The target is the Spore coat protein U domain-containing protein from Sinimarinibacterium sp. CAU 1509.

Target sequence: MACTVLSTSAFSATVTDNLVVNATVVNSCSVTGDTLNFGNVDALTGTTVDVTATISVTCTLGTTYNVQLDQGTYGASVTTRKMQKAASTELLSYHLYTSVLNTTEWGVTNGVDTVAGTGLGIAATPHLVYGSIPAGQEVPAGSYSDTVTITVAY

Starting nanobody, numbered sequentially along the chain: QVQLVESGGGLVQPGGSLRLSCAASGFTISDYVMGWYRQAPGKQRELVARFLSGLEAYYADSVKGRFTISGDNAKNTVYLQMNSLKPEDTAVYYCNAREVPLRPNVPAEHYWGQGTQVTVSS

In silico complex, binder last:
Amino acid sequence: MACTVLSTSAFSATVTDNLVVNATVVNSCSVTGDTLNFGNVDALTGTTVDVTATISVTCTLGTTYNVQLDQGTYGASVTTRKMQKAASTELLSYHLYTSVLNTTEWGVTNGVDTVAGTGLGIAATPHLVYGSIPAGQEVPAGSYSDTVTITVAY
Amino acid sequence: QVQLVESGGGLVQPGGSLRLSCAASGFTISDYVMGWYRQAPGKQRELVARFLSGLEAYYADSVKGRFTISGDNAKNTVYLQMNSLKPEDTAVYYCNAREVPLRPNVPAEHYWGQGTQVTVSS
């Protein structure tokens, strides 16, 4: 009398399908500009005054961009920037350059007089602004200022 | 004590060449923006050439292709090679050094030599 135990193989029946998950990551940039302060300037008998300030750009990883500086409030062009004396119409000439050699006026034309960069994600990229006040200007003493608009084109 | 001493000026015929030297002491030229300026009688001092070690040099349009700025770090000396000289190049030539790196909102120090005369005449 033989009792045969039939082993049943356990079949794991499975069905599958796909959940498609989509997202679009967009390019995004932000910018912070420092105050550029020349300090005390002897515009008539002093030497050229050269200072720097920082523009910090944060863009999504791999986003290419250009940093543009307009001519300011009182200049007629990016090569003729002026600061205006407080409570006055007196103007003091100054320059903003893209590099330490003070040779290219920082302007608004990508590929010509702007500063290019590529986003690092959460890490900001510093860009130095090289400010210069030429010597030998006949202007009255006082506080001079201008406002320059920073644009990050991406 | 910072000092810049120019030499190599003189009288030369049109089409001739001169090499100006600027011996620097009290700082290392590779750490500074070095430049040559010139001033003709009755005119404002104007930039001729400027360079910083590791960067492409700048030249004023009036001298581009004729003048070459260079440095010798071992001698702490900056040169201006002036070729194809014209009467318009007649001026006192000044060496300049400007600080690098620039801290935000801190004016860069400038140092000047006493100048060397270059006269281009037939």
């Amino acid at each position: 009398m033989a009792c045969t135990v039939l082993s049943t193989s356990a079949f794991s029946a499975t069905v599958t399908d796909n959940l498609v998950v989509n997202a679009t990551v967009v390019n995004s940039c932000s910018v912070t500009g420092d105050t550029l302060n020349f300090g005390n300037v002897d515009a008539l008998t002093g030497t050229t005054v050269d200072v720097t300030a920082t523009i910090s750009v944060t863009c999504t990883l791999g986003t290419t961009y250009n940093v543009q500086l307009d001519q300011g409030t009182y200049g007629a062009s990016v090569t003729t920037r002026k600061m205006q004396k407080a409570a006055s119409t007196e103007l003091l000439s100054y320059h903003l350059y893209t590099s330490v050699l003070n040779t290219t006026e920082w302007g608004v034309t990508n590929g010509v007089d702007t500063v290019a960069g590529t986003g690092l994600g959460i890490a900001a990229t510093p860009h130095l602004v090289y400010g210069s006040i030429p010597a030998g200007q006949e202007v009255p003493a006082g506080s001079y200022s201008d406002t320059v608009t920073i644009t990050v084109a991406y | 004590q910072v000092q810049l001493v120019e030499s190599g000026g003189g009288l030369v015929q049109p089409g001739g060449s001169l090499r100006l030297s600027c011996a620097a002491s009290g700082f290392t030229i590779s750490d500074y923006v070095m430049g040559w300026y010139r001033q003709a009688p009755g005119k404002q001092r104007e930039l001729v050439a400027r360079f910083l070690s590791g960067l492409e040099a700048y030249y004023a349009d009036s001298v581009k292709g004729r003048f070459t700025i260079s440095g010798d770090n071992a001698k702490n000396t900056v040169y201006l090679q002036m070729n194809s000289l014209k009467p318009e190049d007649t001026a006192v030539y000044y060496c300049n050094a400007r600080e690098v790196p620039l801290r935000p909102n801190v004016p860069a120090e400038h140092y000047w030599g006493q100048g060397t005369q270059v006269t281009v005449s037939s």

All structures here are predictions, and every effect on binding comes from a computed interface score rather than an experiment.

## Candidate 1

Arg50Leu + Pro107Trp ranks far below the starting design, our first template, and has no reliable pose. In the template, CDR2's Arg50 packs against target Leu101 and hydrogen-bonds to its backbone, while CDR3's Pro107 rests on target Val51. Leucine cannot make that bond and tryptophan may be too bulky, so either swap could be responsible.

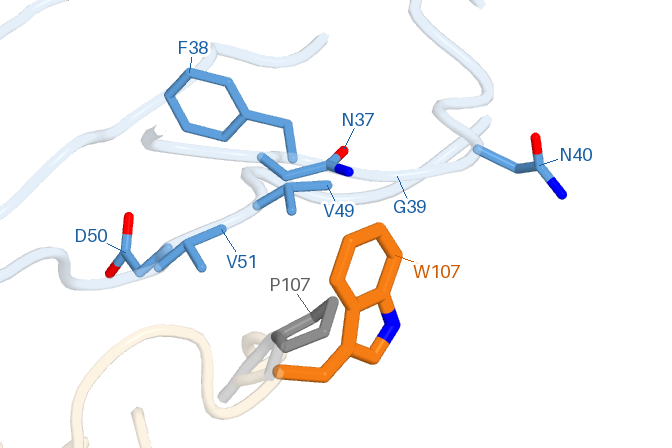
Pro107Trp near target Val49, Asp50 and Val51, with the old side chain gray, the new one orange and the target blue. The close-ups each come from a single predicted structure, whose polar contacts are dashed; a bond that most other predictions lack is treated as absent in the text.

## Candidate 2

Phe51Met + Leu52Trp + Arg98Asn + Asn105Val is far inferior by the score, with no dependable placement. Binder Phe51 and Leu52 only graze the target, but the other two positions hold CDR3 contacts. Arg98 lies against target Asp50 and bonds to the backbone of target Val100, while Asn105 bonds to the backbone of target Thr35 and Asn37. Asparagine probably lacks arginine's reach, and valine's side chain cannot hydrogen-bond.

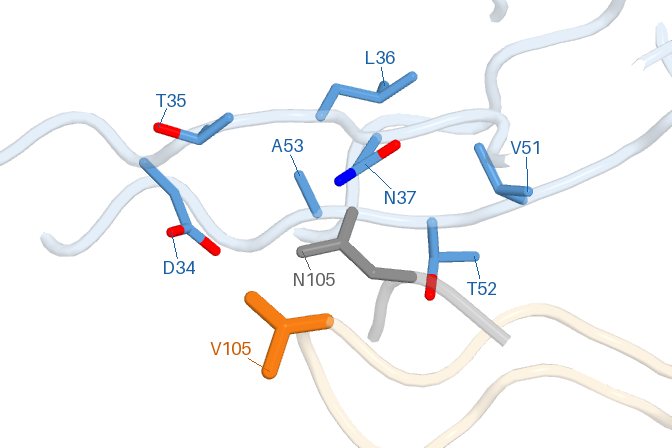
Asn105Val beside target Thr35, Leu36 and Asn37.

## Candidate 3

Arg50His + Arg98Thr + Pro104Thr + Pro107Met ranks much lower, and the model cannot dock it convincingly. Binder Pro104 has little contact to lose, merely brushing target Thr52 and Thr54. The likelier cost is shortening both arginines, which reach the backbone of the target's Val100–Leu101 loop.

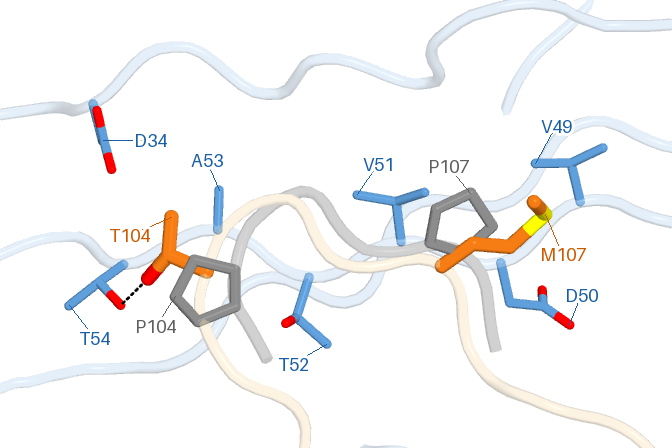
Pro107Met and Pro104Thr along the target stretch from Val49 to Thr54.

## Candidate 4

With Arg50Gln + Tyr58Thr + Arg98His + Pro107Trp, the ranking falls steeply and the pose is uncertain. Glutamine and histidine can donate hydrogen bonds, but perhaps not at arginine's distance. The binder also gives up the Tyr58 ring that leans on target Thr103, so the cause cannot be narrowed to one position.

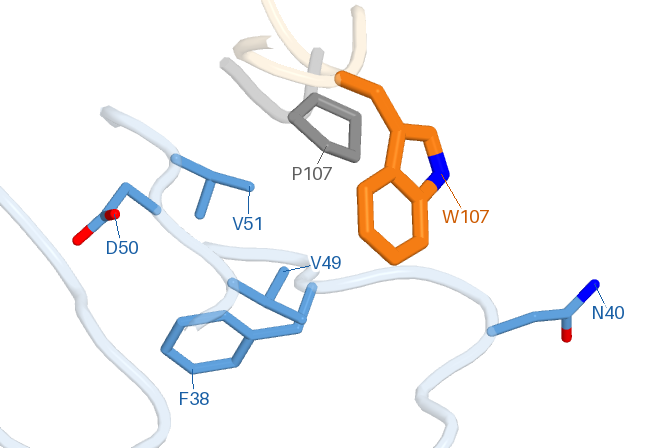
Pro107Trp near target Phe38, Asn40 and Val51, with the variant laid onto the earlier design's pose.

## Candidate 5

Val33Leu + Arg98Ile + Arg103Leu + Pro104Gly lands far below the template, without a trustworthy pose. Binder Val33, in CDR1, only skims the target. Arg103 bonds to target Thr52 through its backbone, which leucine could in principle do too. More suspect are isoleucine, which cannot replace Arg98's side-chain bond, and glycine, which may loosen CDR3.

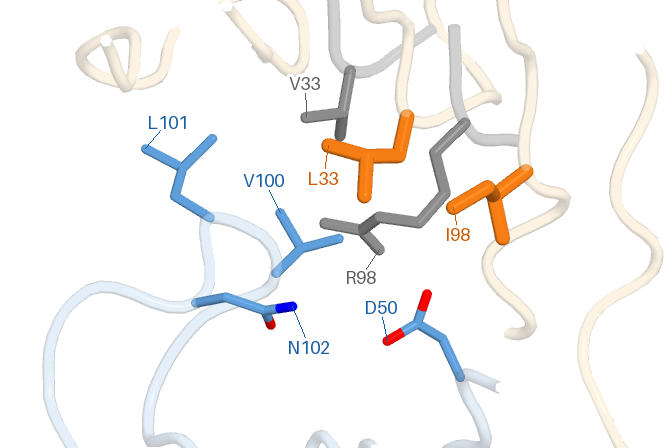
Arg98Ile and Val33Leu near target Asp50, Val100 and Leu101.

## Candidate 6

Arg50Gln + Leu52Ser scores as greatly inferior and yields no settled complex. CDR3 is untouched, which points to the importance of CDR2's hold on target Leu101. Arg50 offers both a greasy stem and a hydrogen-bonding tip there, although Leu52 may matter more than its faint contact suggests.

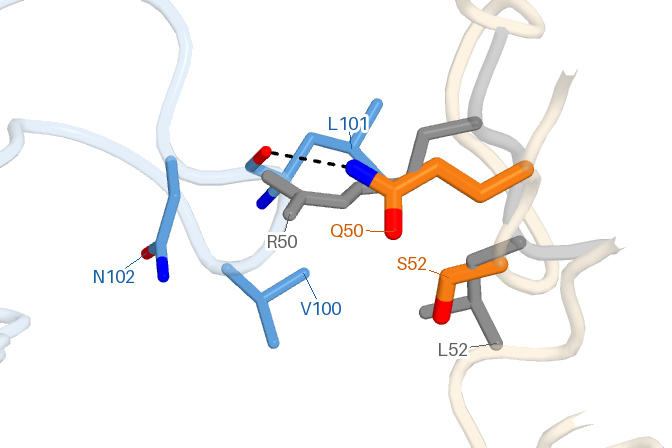
Arg50Gln and Leu52Ser beside target Val100, Leu101 and Asn102.

## Candidate 7

Leu52Tyr + Pro107Arg + Ala108Asn + His110Arg also ranks far lower, with no credible pose. In the template, Ala108 pairs backbone to backbone with target Asp50, and His110 hydrogen-bonds to the same residue. Arginines might seem attractive near an aspartate, but larger side chains could disturb this close fit.

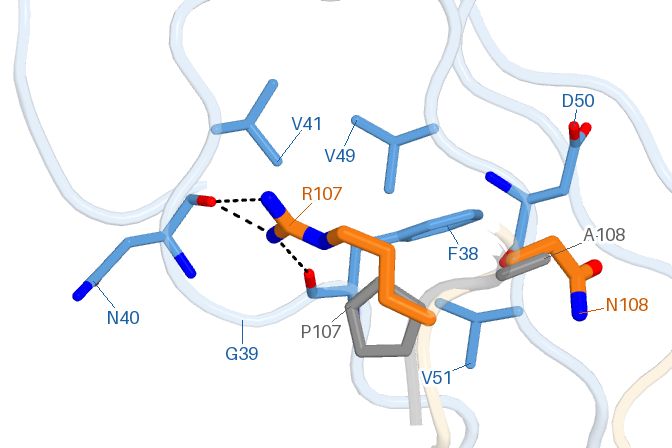
Pro107Arg and Ala108Asn near target Asn40, Val49, Asp50 and Val51.

## Candidate 8

Arg98Phe + Val100Ile drops a long way in rank and cannot be placed reliably. Binder Val100 packs on the target's own Val100, and isoleucine is a modest enlargement. Phenylalanine is the stronger suspect, since it removes a backbone-binding donor and the positive charge next to target Asp50.

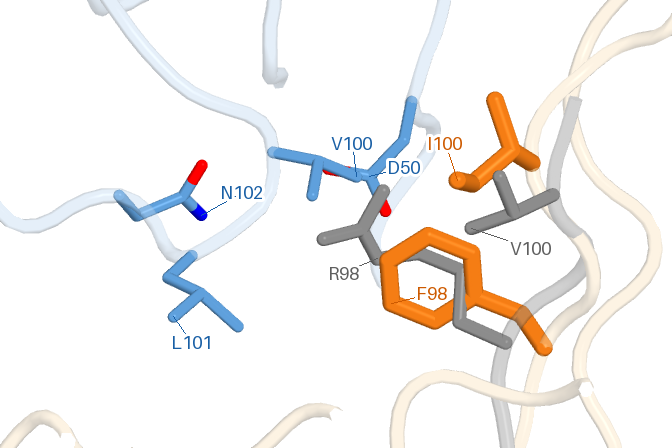
Arg98Phe and Val100Ile near target Asp50 and Val100.

## Candidate 9

By the score, Val33Asp + Arg50Tyr is far inferior, and its pose is unresolved. Both positions face target Leu101. Aspartate brings a charge toward that hydrophobic side chain, and a rigid tyrosine may be unable to reproduce arginine's bond to the backbone.

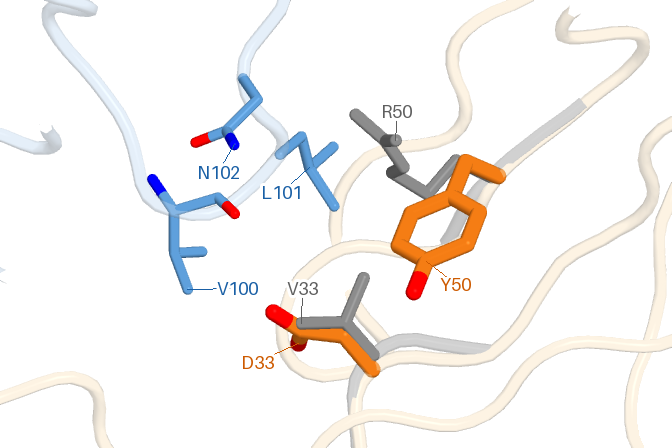
Arg50Tyr and Val33Asp near target Val100 and Leu101, with the variant laid onto the earlier design's pose.

## Candidate 10

Phe51Trp + Leu52Met + Glu56Phe + Asn105Ser ranks well beneath the template, a large drop with no convincing pose. The CDR2 swaps alter light contacts around target Leu101 and may crowd it. Serine keeps binder position 105 polar, but is probably too short to bridge target Thr35 and Asn37 as asparagine does.

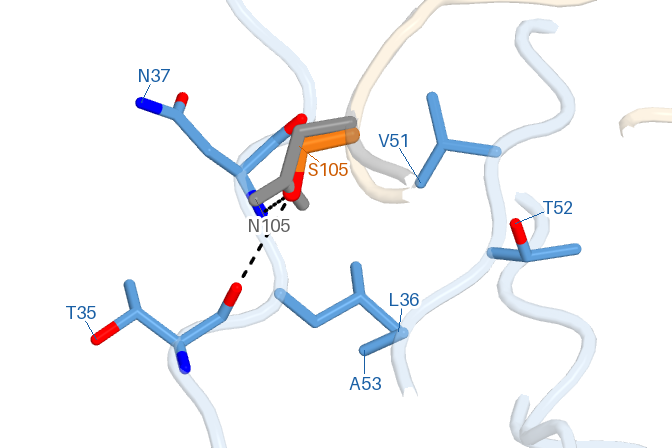
Asn105Ser beside target Thr35, Leu36 and Asn37.

## Candidate 11

Pro104Leu + Pro107Gln ranks higher and becomes the template. Where proline hardly reached, Leu104 packs across target Thr52, Ala53 and Thr54, a strand whose methyl groups suit an aliphatic partner. Gln107 exchanges proline's contact with target Val51 for packing on Val49 and hydrogen bonds to the backbone of Phe38 and Asn40.

Binder Asn105 also gains contact with target Val51, and His110 with target Thr47. Both swaps plausibly help, but their shares cannot be separated.

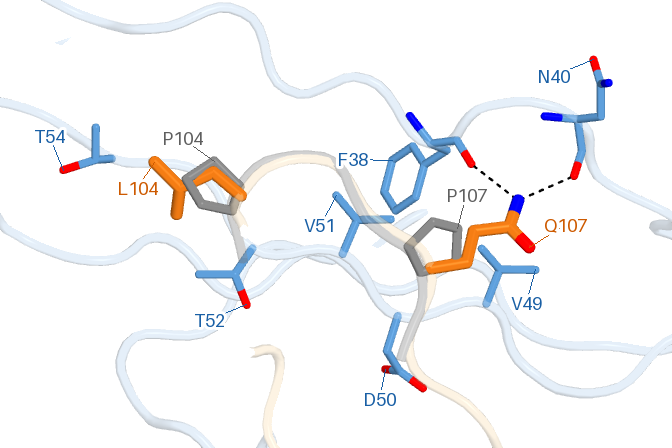
Pro107Gln and Pro104Leu with target Phe38, Asn40, Val49, Thr52 and Thr54.

## Candidate 12

Tyr58His + Leu102Ile is superior by the score and takes over as template. Histidine packs on target Thr103 as tyrosine did, and binder position 102 has no persistent contact before or after. The packing between the two Val100 residues is actually lost, so the contacts do not explain the gain.

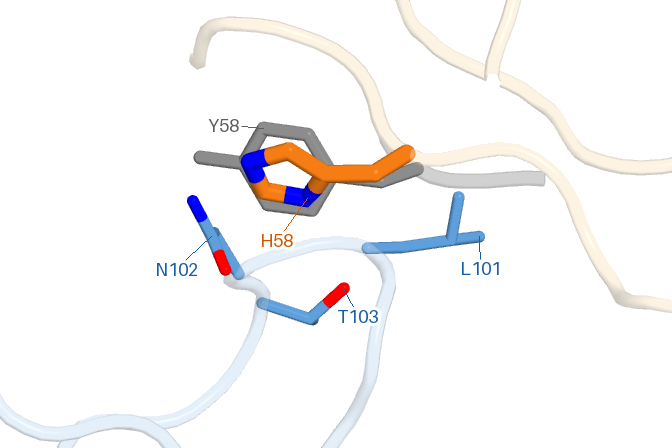
Tyr58His beside target Leu101, Asn102 and Thr103.

## Candidate 13

Leu104Lys + Asn105Lys ranks far lower, leaving no dependable pose. The swaps replace the leucine covering target Thr52 to Thr54 and the compact amide bonded to target Thr35 and Asn37. Neighboring long, charged side chains probably fit poorly at a site that rewards close packing and precise hydrogen bonds.

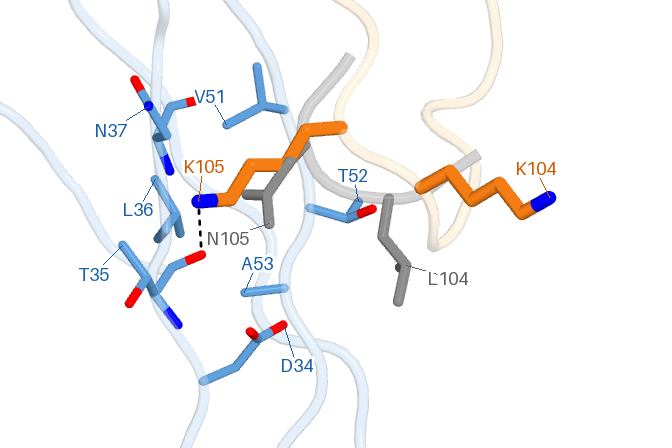
Asn105Lys and Leu104Lys near target Asp34, Thr35, Asn37 and Thr52.

## Candidate 14

Ser53Asp + His58Asp + Leu104Pro + Gln107Pro is inferior to the template, though it still docks. Binder position 53 stays out of steady contact, and Asp58 still touches target Thr103. Pro104 again only brushes the strand, while Pro107 keeps packing on target Val49 and Val51 but loses the bonds to Phe38 and Asn40.

Contacts with target Val100 and Leu36 return without making up the difference. This supports the value of Leu104 and Gln107, although the new aspartates may contribute to the decline.

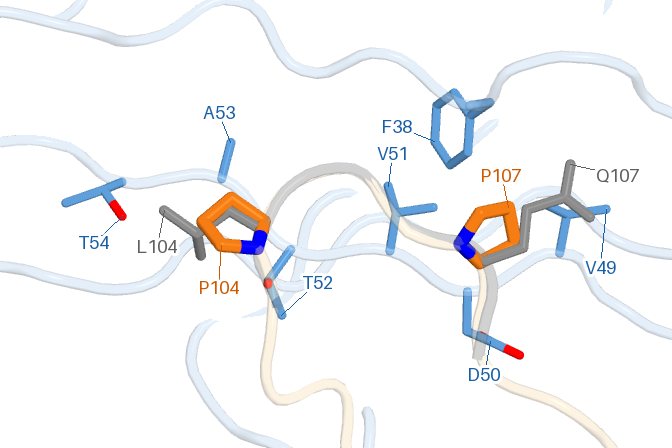
Gln107Pro and Leu104Pro near target Phe38, Val49, Val51, Thr52 and Thr54.

## Candidate 15

Leu52Ala + Asn105Tyr comes out far lower in rank. Ala52 skims the target much as leucine did. Tyr105 keeps the backbone pairing with target Thr52, but trades the bonds to Thr35 and Asn37 for bonds to Asp34 and the Thr54 backbone, packing on Asp34 and Ala53.

Meanwhile, binder Leu104 loses target Ala53, and Val33 shifts from target Leu101 to Val100. The new contacts apparently do not replace asparagine's, though trimming Leu52 could also be costly.

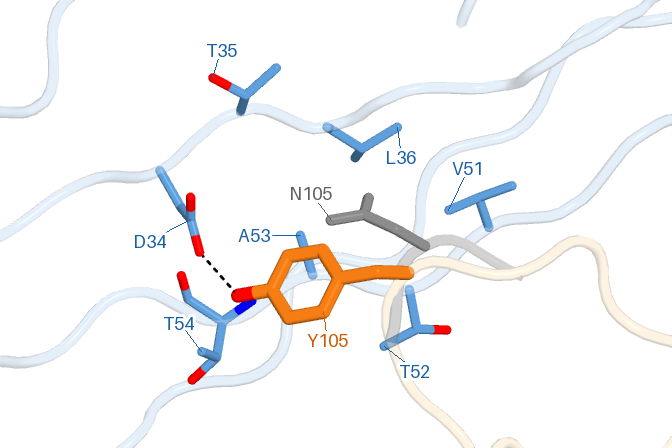
Asn105Tyr among target Asp34, Thr35, Thr52, Ala53 and Thr54.

## Candidate 16

Ser30Gly + Ser53Glu + Pro101Lys + Ile102Leu ranks higher and is carried forward. Binder positions 30 and 53 make no lasting contact in either form. Lys101 gives up proline's packing on target Thr52, while the restored Leu102 now packs on both Thr52 and Leu128.

Leucine made no such contact in the starting design, so its surroundings seem to matter. Removing the neighboring proline may let it turn toward the target, but no swap is isolated here.

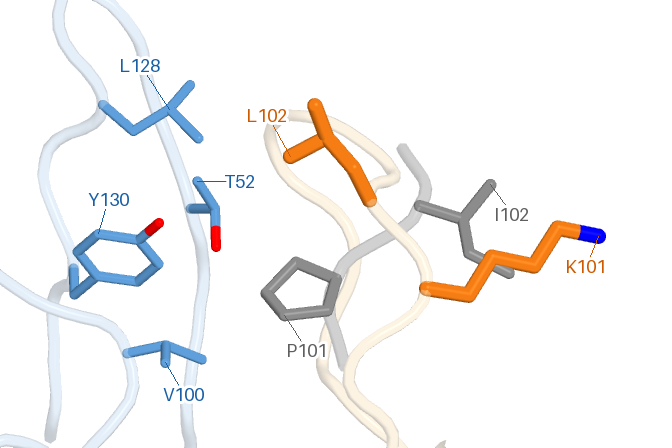
Ile102Leu and Pro101Lys near target Thr52, Val100, Leu128 and Tyr130.

## What this target wants

Candidate 16 is the best overall, ranking far above the start with a confidently predicted interface. It carries Ser30Gly + Ser53Glu + Tyr58His + Pro101Lys + Pro104Leu + Pro107Gln.

Final sequence: QVQLVESGGGLVQPGGSLRLSCAASGFTIGDYVMGWYRQAPGKQRELVARFLEGLEAHYADSVKGRFTISGDNAKNTVYLQMNSLKPEDTAVYYCNAREVKLRLNVQAEHYWGQGTQVTVSS

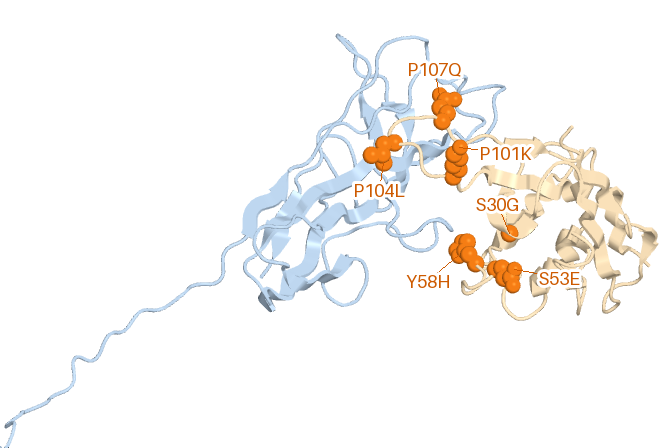
The whole final complex, with the target pale blue, the binder pale orange and side chains that differ from the start as orange spheres.

The predictions favor a binder that satisfies exposed target backbone. In CDR3, that means a short amide at 105 for target Thr35 and Asn37, and a longer one at 107 for Phe38 and Asn40. The main chains of Asn105 and Ala108 pair with target Thr52 and Asp50, while His110 bonds to Asp50 and the Thr48 backbone.

Long, positive donors are favored at binder positions 50 and 98, reaching the backbone of target Leu101 and Val100. In the final model, Arg98 also forms a salt bridge with target Asp50.

Around these bonds, the models favor moderate hydrophobic packing: Leu102 and Leu104 over target Thr52 to Thr54 and Leu128, and Val33 and Leu55 against target Leu101. At the edges, His58 rests on target Thr103, and framework Gln44 and Trp112 bond to target Gly136 and Thr47.

The predictions argue against replacing Arg50, Arg98, Asn105 or even the lightly contacting Leu52, and against proline at 104 and 107 or bulky tryptophan at 107. Those swaps always came with others, so each is a warning drawn from combinations rather than a proven individual effect.